Redesigning a minibinder against a DUF4160 domain-containing protein

The starting design was a helical minibinder of 93 residues that rested its first two helices against the target, a DUF4160 domain-containing protein from Pseudomonadota (possibly just one domain of it). All structures and binding outcomes here were computed, not measured.

Target sequence: MPTISAFYGILIRMFFNDHAPPHFHVQYAEFKATIDIQSLTIASGALPRRAQGLVLDWAELHQQELLEDWRLCMNKQQPNPIEPLK

Starting design: HLSEREEIRLLFISYIGAFIEDAEYYIEKLEKGEESPEELEYIERSIFEDMEDILAMIREHPEVVADIAEANRERIEALYEEVLRRREERRAQ

Predicted starting complex, target first:
């Protein structure tokens, strides 16, 4: 599973050949979650409140890049790195 | 409000979690027999990259992450050895 961004101990990852709707995966310490790219909500799992806020703020800034990376992953192509949250 | 030390430790735990997830995913896919050789090779590459990230953190921050590394060493080594064994078997077929 490619890591497409990392910031503040958070890993943003995306699976190849995953199922709709478009989503990405988050690893933060022992916590895991999936985020729906279109709605910008947690689809499964959970994150501590601060990590969740950072992820959702980041995803809002990069929503179009996330949708493009989803399209690449669905075609078994390497997703592009996305700039970390500053 | 995390210190640099705390952030490094969280990142290291995250890399370990990523490795475990990718290694277990690989083993699951092999047992189900559902993925092409090309897809399996992509997962293998991710696992190798996860291991390199873990090793790089140990090299760069040895005193900061040593306790976490030791606490997870047996599990990481067992999973990685399993991945390598399964990969060897697959490539020999």
């Amino acid at each position: 599973m490619p890591t497409i961004s990392a910031f503040y101990g958070i890993l943003i990852r995306m699976f190849f050949n995953d199922h709709a709707p478009p989503h990405f995966h988050v690893q933060y310490a022992e916590f895991k979650a999936t985020i729906d790219i279109q709605s910008l909500t947690i689809a499964s799992g959970a994150l501590p409140r601060r990590a969740q806020g950072l992820v959702l703020d980041w995803a809002e800034l990069h929503q179009q890049e996330l949708l493009e990376d989803w399209r690449l992953c669905m075609n078994k192509q390497q997703p592009n790195p996305i700039e970390p949250l500053k | 409000h995390l210190s640099e030390r705390e952030e490094i430790r969280l990142l290291f735990i995250s890399y370990i979690g990523a490795f475990i997830e990718d290694a277990e995913y690989y083993i699951e896919k092999l047992e189900k027999g559902e993925e092409s050789p090309e897809e399996l090779e992509y997962i293998e590459r991710s696992i190798f990259e996860d291991m390199e990230d873990i090793l790089a953190m140990i090299r760069e921050h040895p005193e900061v992450v040593a306790d976490i590394a030791e606490a997870n060493r047996e599990r990481i080594e067992a999973l990685y050895e399993e991945v390598l064994r399964r990969r060897e078997e697959r490539r020999a077929q």

Along helix 1, binder S14 hydrogen bonded to the backbone of target G9 and A29 and nestled against target L11 and Q27. Binder A18, E21 and D22 gathered around R13 on a target strand. From helix 2, binder E39, Y42 and S46 reached the target's loops at K76, F16 and M1, respectively. Each round below made replacements in the running best binder, initially this design.

Round 1 replaced A to D at position 18, E to W at 21, Y to M at 42 and R to E at 45. This variant was predicted to be a far weaker binder, and it had no reliable placement on the target. Binder A18 had touched target R13, E21 had formed salt bridges with target R13 and K32, and Y42 had leaned on target F16, while R45 had no lasting partner. Lost charge pairing and aromatic packing may both have contributed.

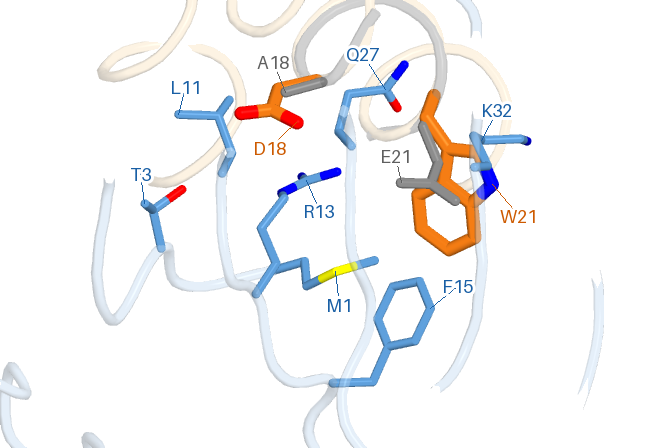
E to W at 21 and A to D at 18, overlaid on the earlier pose near target R13 and K32, with old side chains gray, new ones orange and target residues blue. In every panel, a dashed line is a polar contact in that particular model; the text follows the consensus of the predictions, so the two can differ.

Round 2 brought S to N at position 14 and E to W at 21. The modelled interaction was far weaker than that of the running best, with no dependable pose. Asparagine may have been too large to bond to the target backbone as serine had, and tryptophan could not renew glutamate's salt bridges.

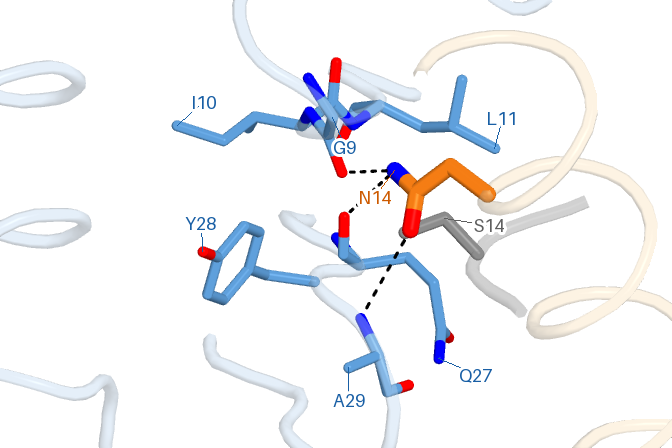
S to N at 14, beside target G9, L11, Q27 and A29.

Round 3 tried D to Y at position 22 and Y to D at 25. The predicted interaction suffered greatly, and the binder's placement became uncertain. Binder D22 had paired with target R13, and Y25 had rested on target F15. Exchanging the acid and the ring presumably deprived each of its matching partner.

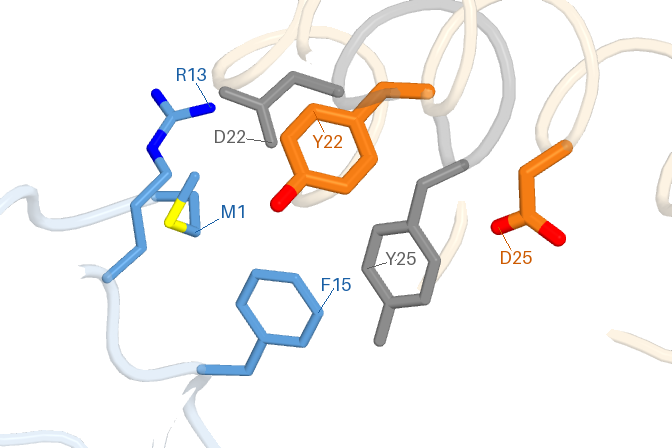
D to Y at 22 and Y to D at 25, with target M1, R13 and F15.

In round 4, S to P at position 14 with E to Y at 21 was predicted to be highly detrimental to binding. No convincing complex emerged. Proline lacks the hydroxyl available for bonding to target G9 and A29 and tends to distort helices, while tyrosine offers no charge to target R13 and K32.

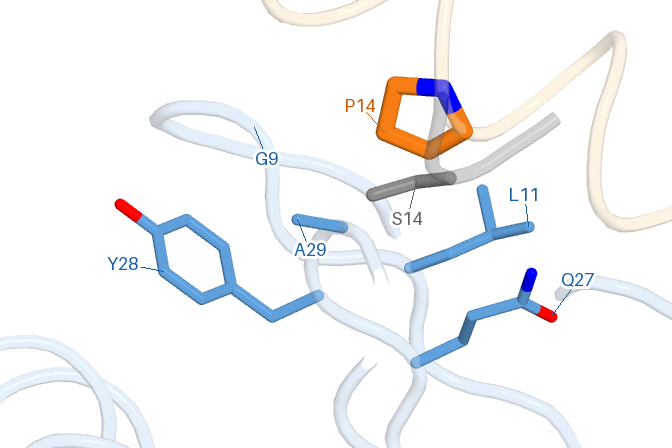
S to P at 14, near target G9, Q27 and A29.

The round 5 variant carried A to Q at position 18 and E to L at 21. It was computed to be much the weaker binder, without a settled pose. Glutamine may have crowded target R13 where alanine had fitted, and leucine removed a neighbouring negative charge.

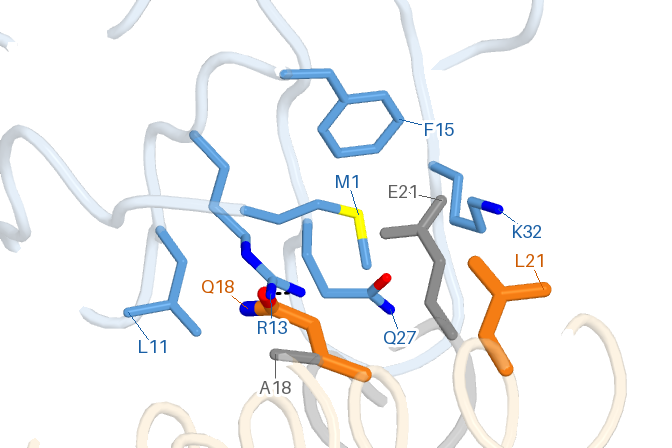
A to Q at 18 and E to L at 21, with target R13, F15 and K32.

Carrying I to V at position 13 and S to V at 46, the round 6 binder formed a predicted interaction that roughly matched that of the running best. Binder V13 still touched target A29. Position 46 traded a hydrogen bond to the backbone of target M1 for packing against target M1 and P2, and binder E39 gained contact with target F16. These changes apparently balanced, and neither replacement was kept.

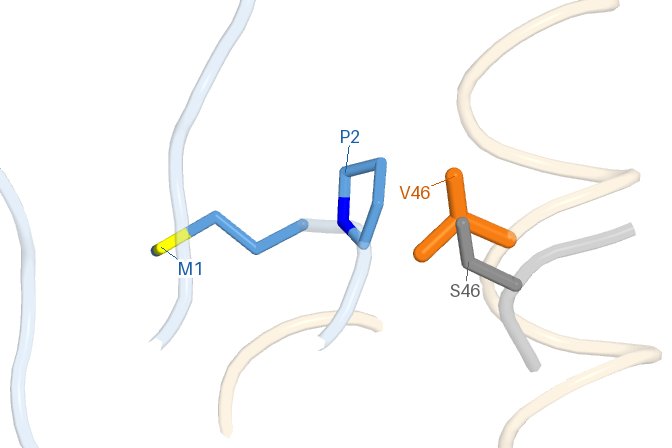
S to V at 46, beside target M1 and P2.

Round 7 introduced D to E at position 22 and Y to E at 25. The modelled interaction suffered badly. Binder E22 still paired with target R13, but A18 and E21 lost their hold on that arginine, and E25 did not maintain the contact with target F15. The longer acid may have displaced the arginine, though the missing ring could matter as much.

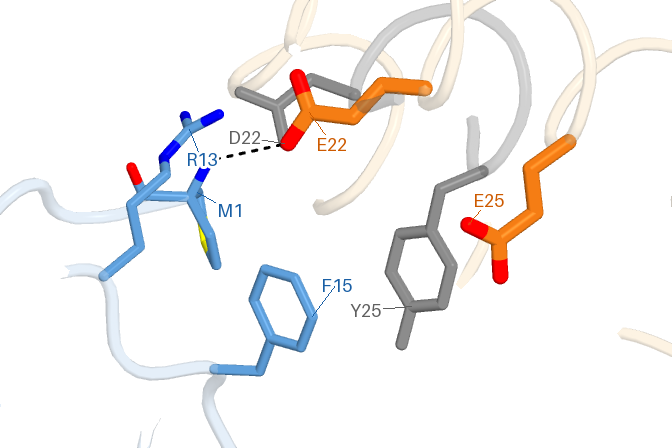
D to E at 22 and Y to E at 25, with target M1, R13 and F15.

In round 8, L to V at position 30 with E to R at 88 was predicted to be beneficial for binding. Neither position contacted the target consistently, before or after. Elsewhere, binder E39 came to rest against target F16, and binder I43 against target F15. A small shift of the helices is possible, but the contacts did not reveal a cause. Both replacements entered the running best.

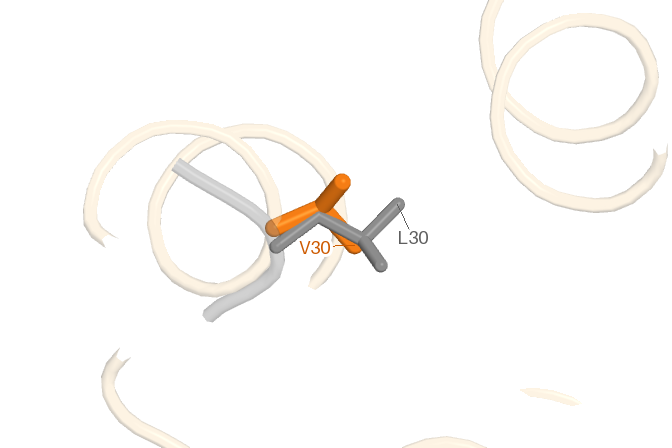
L to V at 30, with no target residue near enough to draw.

The round 9 variant was built with D to M at position 22, Y to L at 25, Y to T at 42 and R to L at 45. It was predicted to bind far more weakly. Binder M22 merely touched target M1, whereas D22 had bonded to that residue's backbone and paired with target R13. Binder L25 only grazed target F15, T42 kept target F16 but lost P2 and F15, and L45 gave up a faint contact with target Q78. Binder E21 also parted from target R13, and E39 lost its packing. Aliphatic side chains and threonine seemed poor substitutes for these charges and rings.

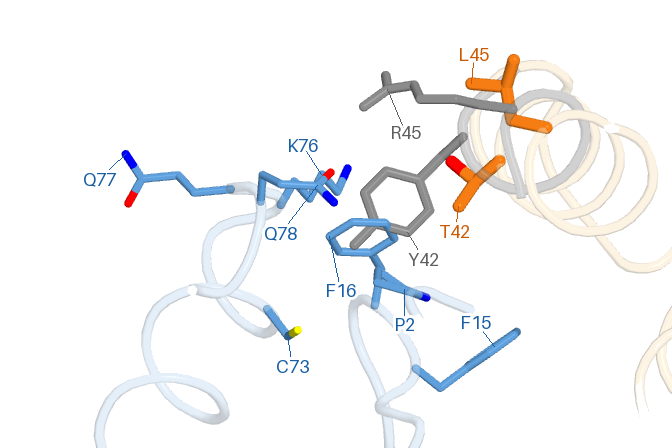
Y to T at 42 and R to L at 45, near target P2, F15, F16 and Q78.

With L to F at position 10, E to M at 21, Y to K at 25 and Y to F at 42, the round 10 binder formed a much weaker computed interaction than the running best. Binder F10 met target A29 instead of Y28. Binder M21 lay against target F15 and K32 without salt bridges. Meanwhile K25 scarcely reached target F15, I43 left it, and F42 touched target F16 and Q78 but not P2 or F15. The new packing probably could not repay those losses.

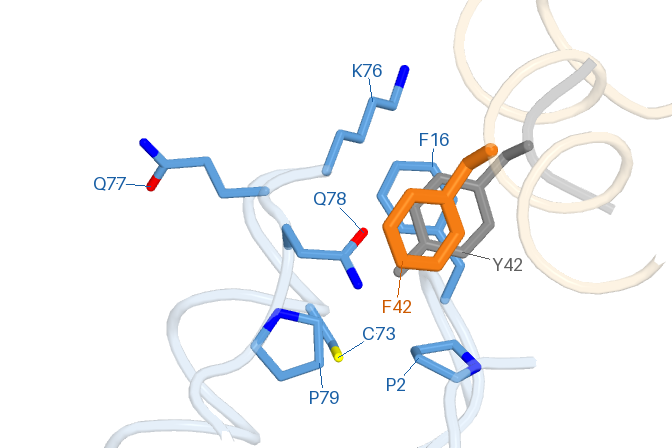
Y to F at 42, among target P2, F16, K76 and Q78.

Round 11 combined S to Q at position 14 with E to V at 21. The predicted interaction suffered severely, and no trustworthy pose remained. Glutamine was plausibly too long for serine's niche by target G9 and A29, and valine could not pair with target R13 or K32.

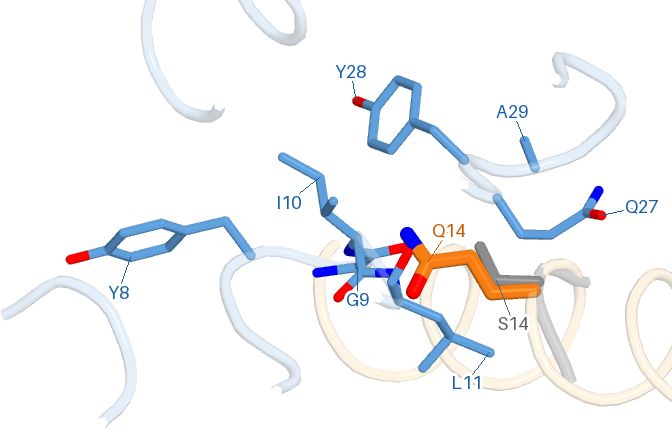
S to Q at 14, overlaid on the earlier pose beside target G9, L11 and A29.

In round 12, E to Q at position 7 with G to K at 17 was predicted to be detrimental to binding. Binder Q7 stayed against target Y8 but lost the hydrogen bond to its backbone. Binder K17 lay along target Q27 and E30, where glycine had only brushed Q27. The added contact perhaps failed to offset the lost bond.

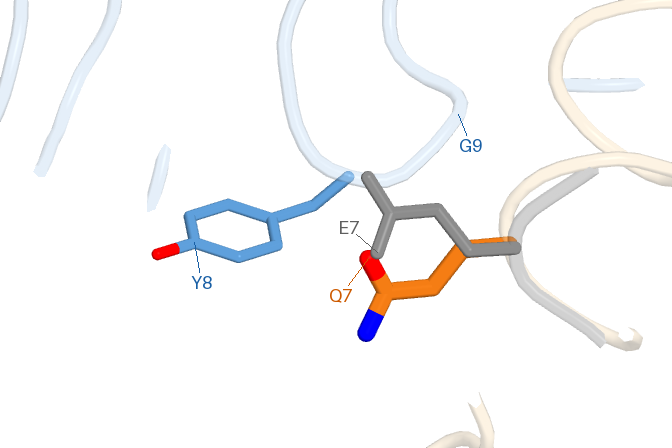
E to Q at 7, beside target Y8 and G9.

The round 13 variant contained E to Q at position 7, G to K at 17, D to K at 53 and E to R at 81. It was predicted to be the stronger binder and became the running best. Binder Q7 and K17 sat as in round 12, and positions 53 and 81 had no stable target contact in either form. Adding that pair therefore reversed the outcome, for reasons the contacts did not show. Longer-range electrostatics or an effect on the binder's fold were possibilities.

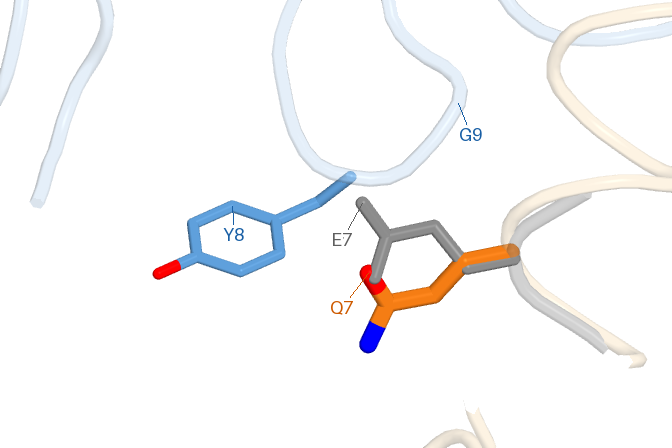
E to Q at 7, with target Y8 and G9.

Carrying Y to M at position 42 and S to A at 46, the round 14 binder had a far weaker modelled interaction than the running best and could not be placed with confidence. Binder Y42 had by then been surrounded by target P2, F15, F16, K76 and Q78, with a hydrogen bond to the backbone of target Q77. Binder S46 had bonded to the backbone of target M1. Since position 46 had tolerated valine earlier, losing the tyrosine was the likelier cause.

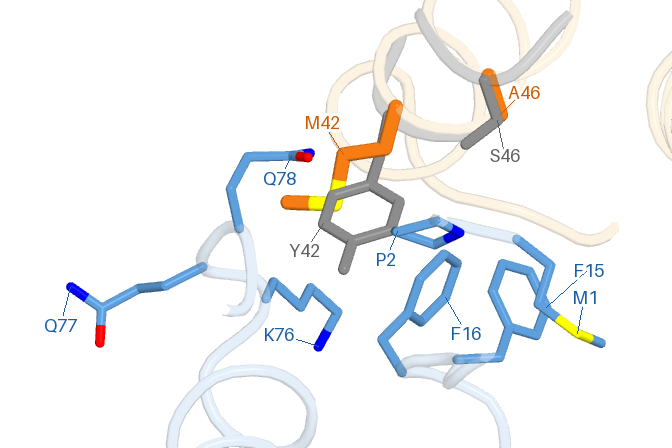
Y to M at 42 and S to A at 46, overlaid on the earlier pose near target M1, F16 and Q77.

Round 15 tried L to E at position 2 and L to P at 11. The computed interaction suffered heavily. Position 2 lost a glancing contact with target Y28, while binder P11 still met target G9. However, binder L10, S14 and A18 drew away from target Y28, Q27 and R13, respectively, suggesting that proline had distorted helix 1. New contacts from binder Y42 and S46 to target P79 and P2 did not compensate.

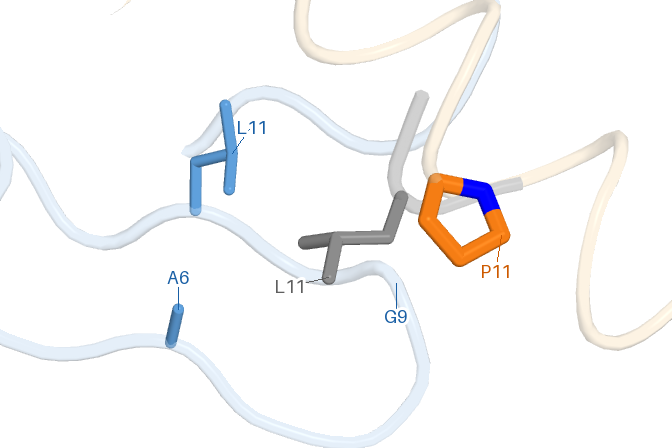
L to P at 11, near target A6, G9 and L11.

In round 16, S to H at position 14 with D to I at 22 was predicted to be very harmful to binding, leaving no well-defined complex. Histidine probably crowded the target backbone at G9 and A29, and isoleucine could not reproduce aspartate's bonds to target M1 and R13.

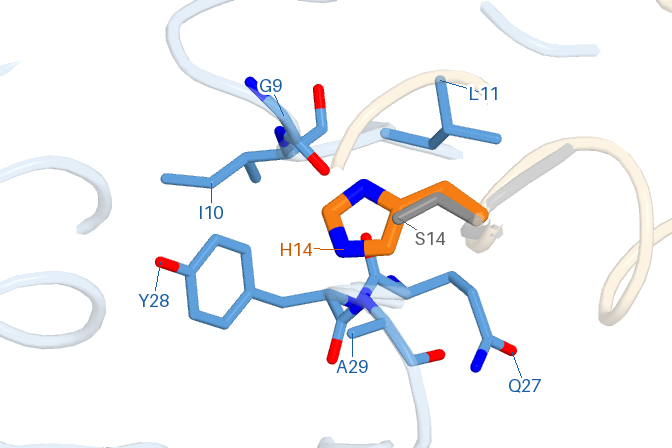
S to H at 14, overlaid on the earlier pose beside target G9, Q27 and A29.

The round 17 variant carried D to E at position 22 and E to R at 39. It was predicted to be by far the weaker binder. Binder E22 kept aspartate's bonds, yet A18 and E21 again lost target R13, as in round 7, hinting that the acid's length mattered. Binder R39 bonded to the backbone of target F16 but gave up the salt bridge to target K76, which binder E38 took over. Binder Y25 also lost a hydrogen bond to target N17.

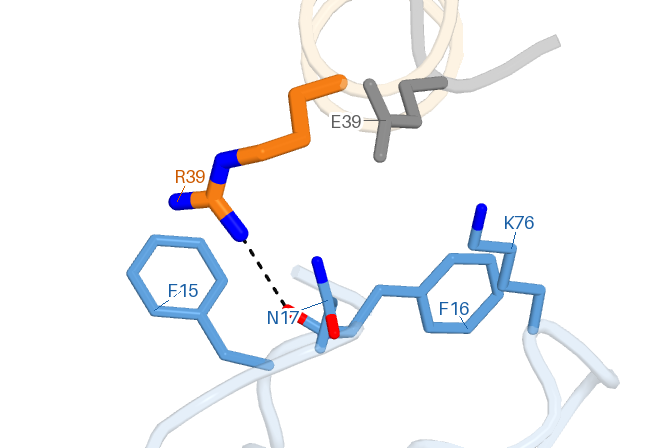
E to R at 39, with target F15, F16, N17 and K76.

The best design overall came from round 13, with a confidently modelled interface and far better predicted binding than the start. It carried E to Q at position 7, G to K at 17, L to V at 30, D to K at 53, and E to R at both 81 and 88.

Final design: HLSEREQIRLLFISYIKAFIEDAEYYIEKVEKGEESPEELEYIERSIFEDMEKILAMIREHPEVVADIAEANRERIEALYREVLRRRRERRAQ

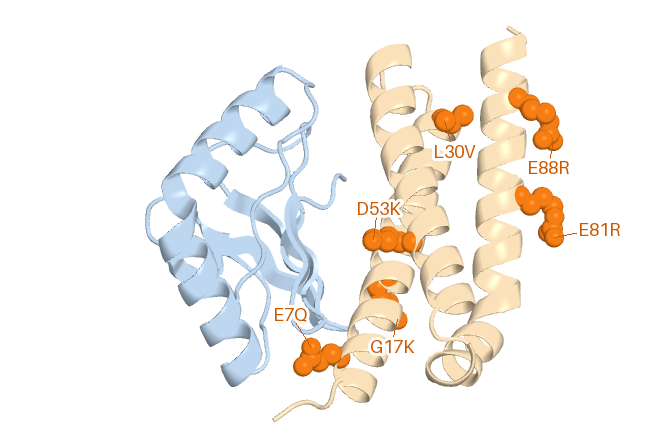
The final complex, with the target pale blue, the binder pale orange and side chains that differ from the start as orange spheres.

For this target, the predictions favored keeping the central contacts. On helix 1, that meant a small hydrogen-bonding serine at 14 against the target backbone, a compact alanine at 18 with glutamate at 21 and the shorter aspartate at 22 around target R13, and tyrosine at 25 on target F15. On helix 2, it meant an acid at 39 for target K76 and tyrosine at 42 among the target's loops. Positions 13 and 46 tolerated valine, and the gains came with replacements away from the interface, including acids turned basic. The predictions disfavored bulk at 14 or 18, uncharged residues at 21 or 22, loss of either tyrosine, and proline in helix 1. Because replacements always came in groups, each single-position preference remains an inference.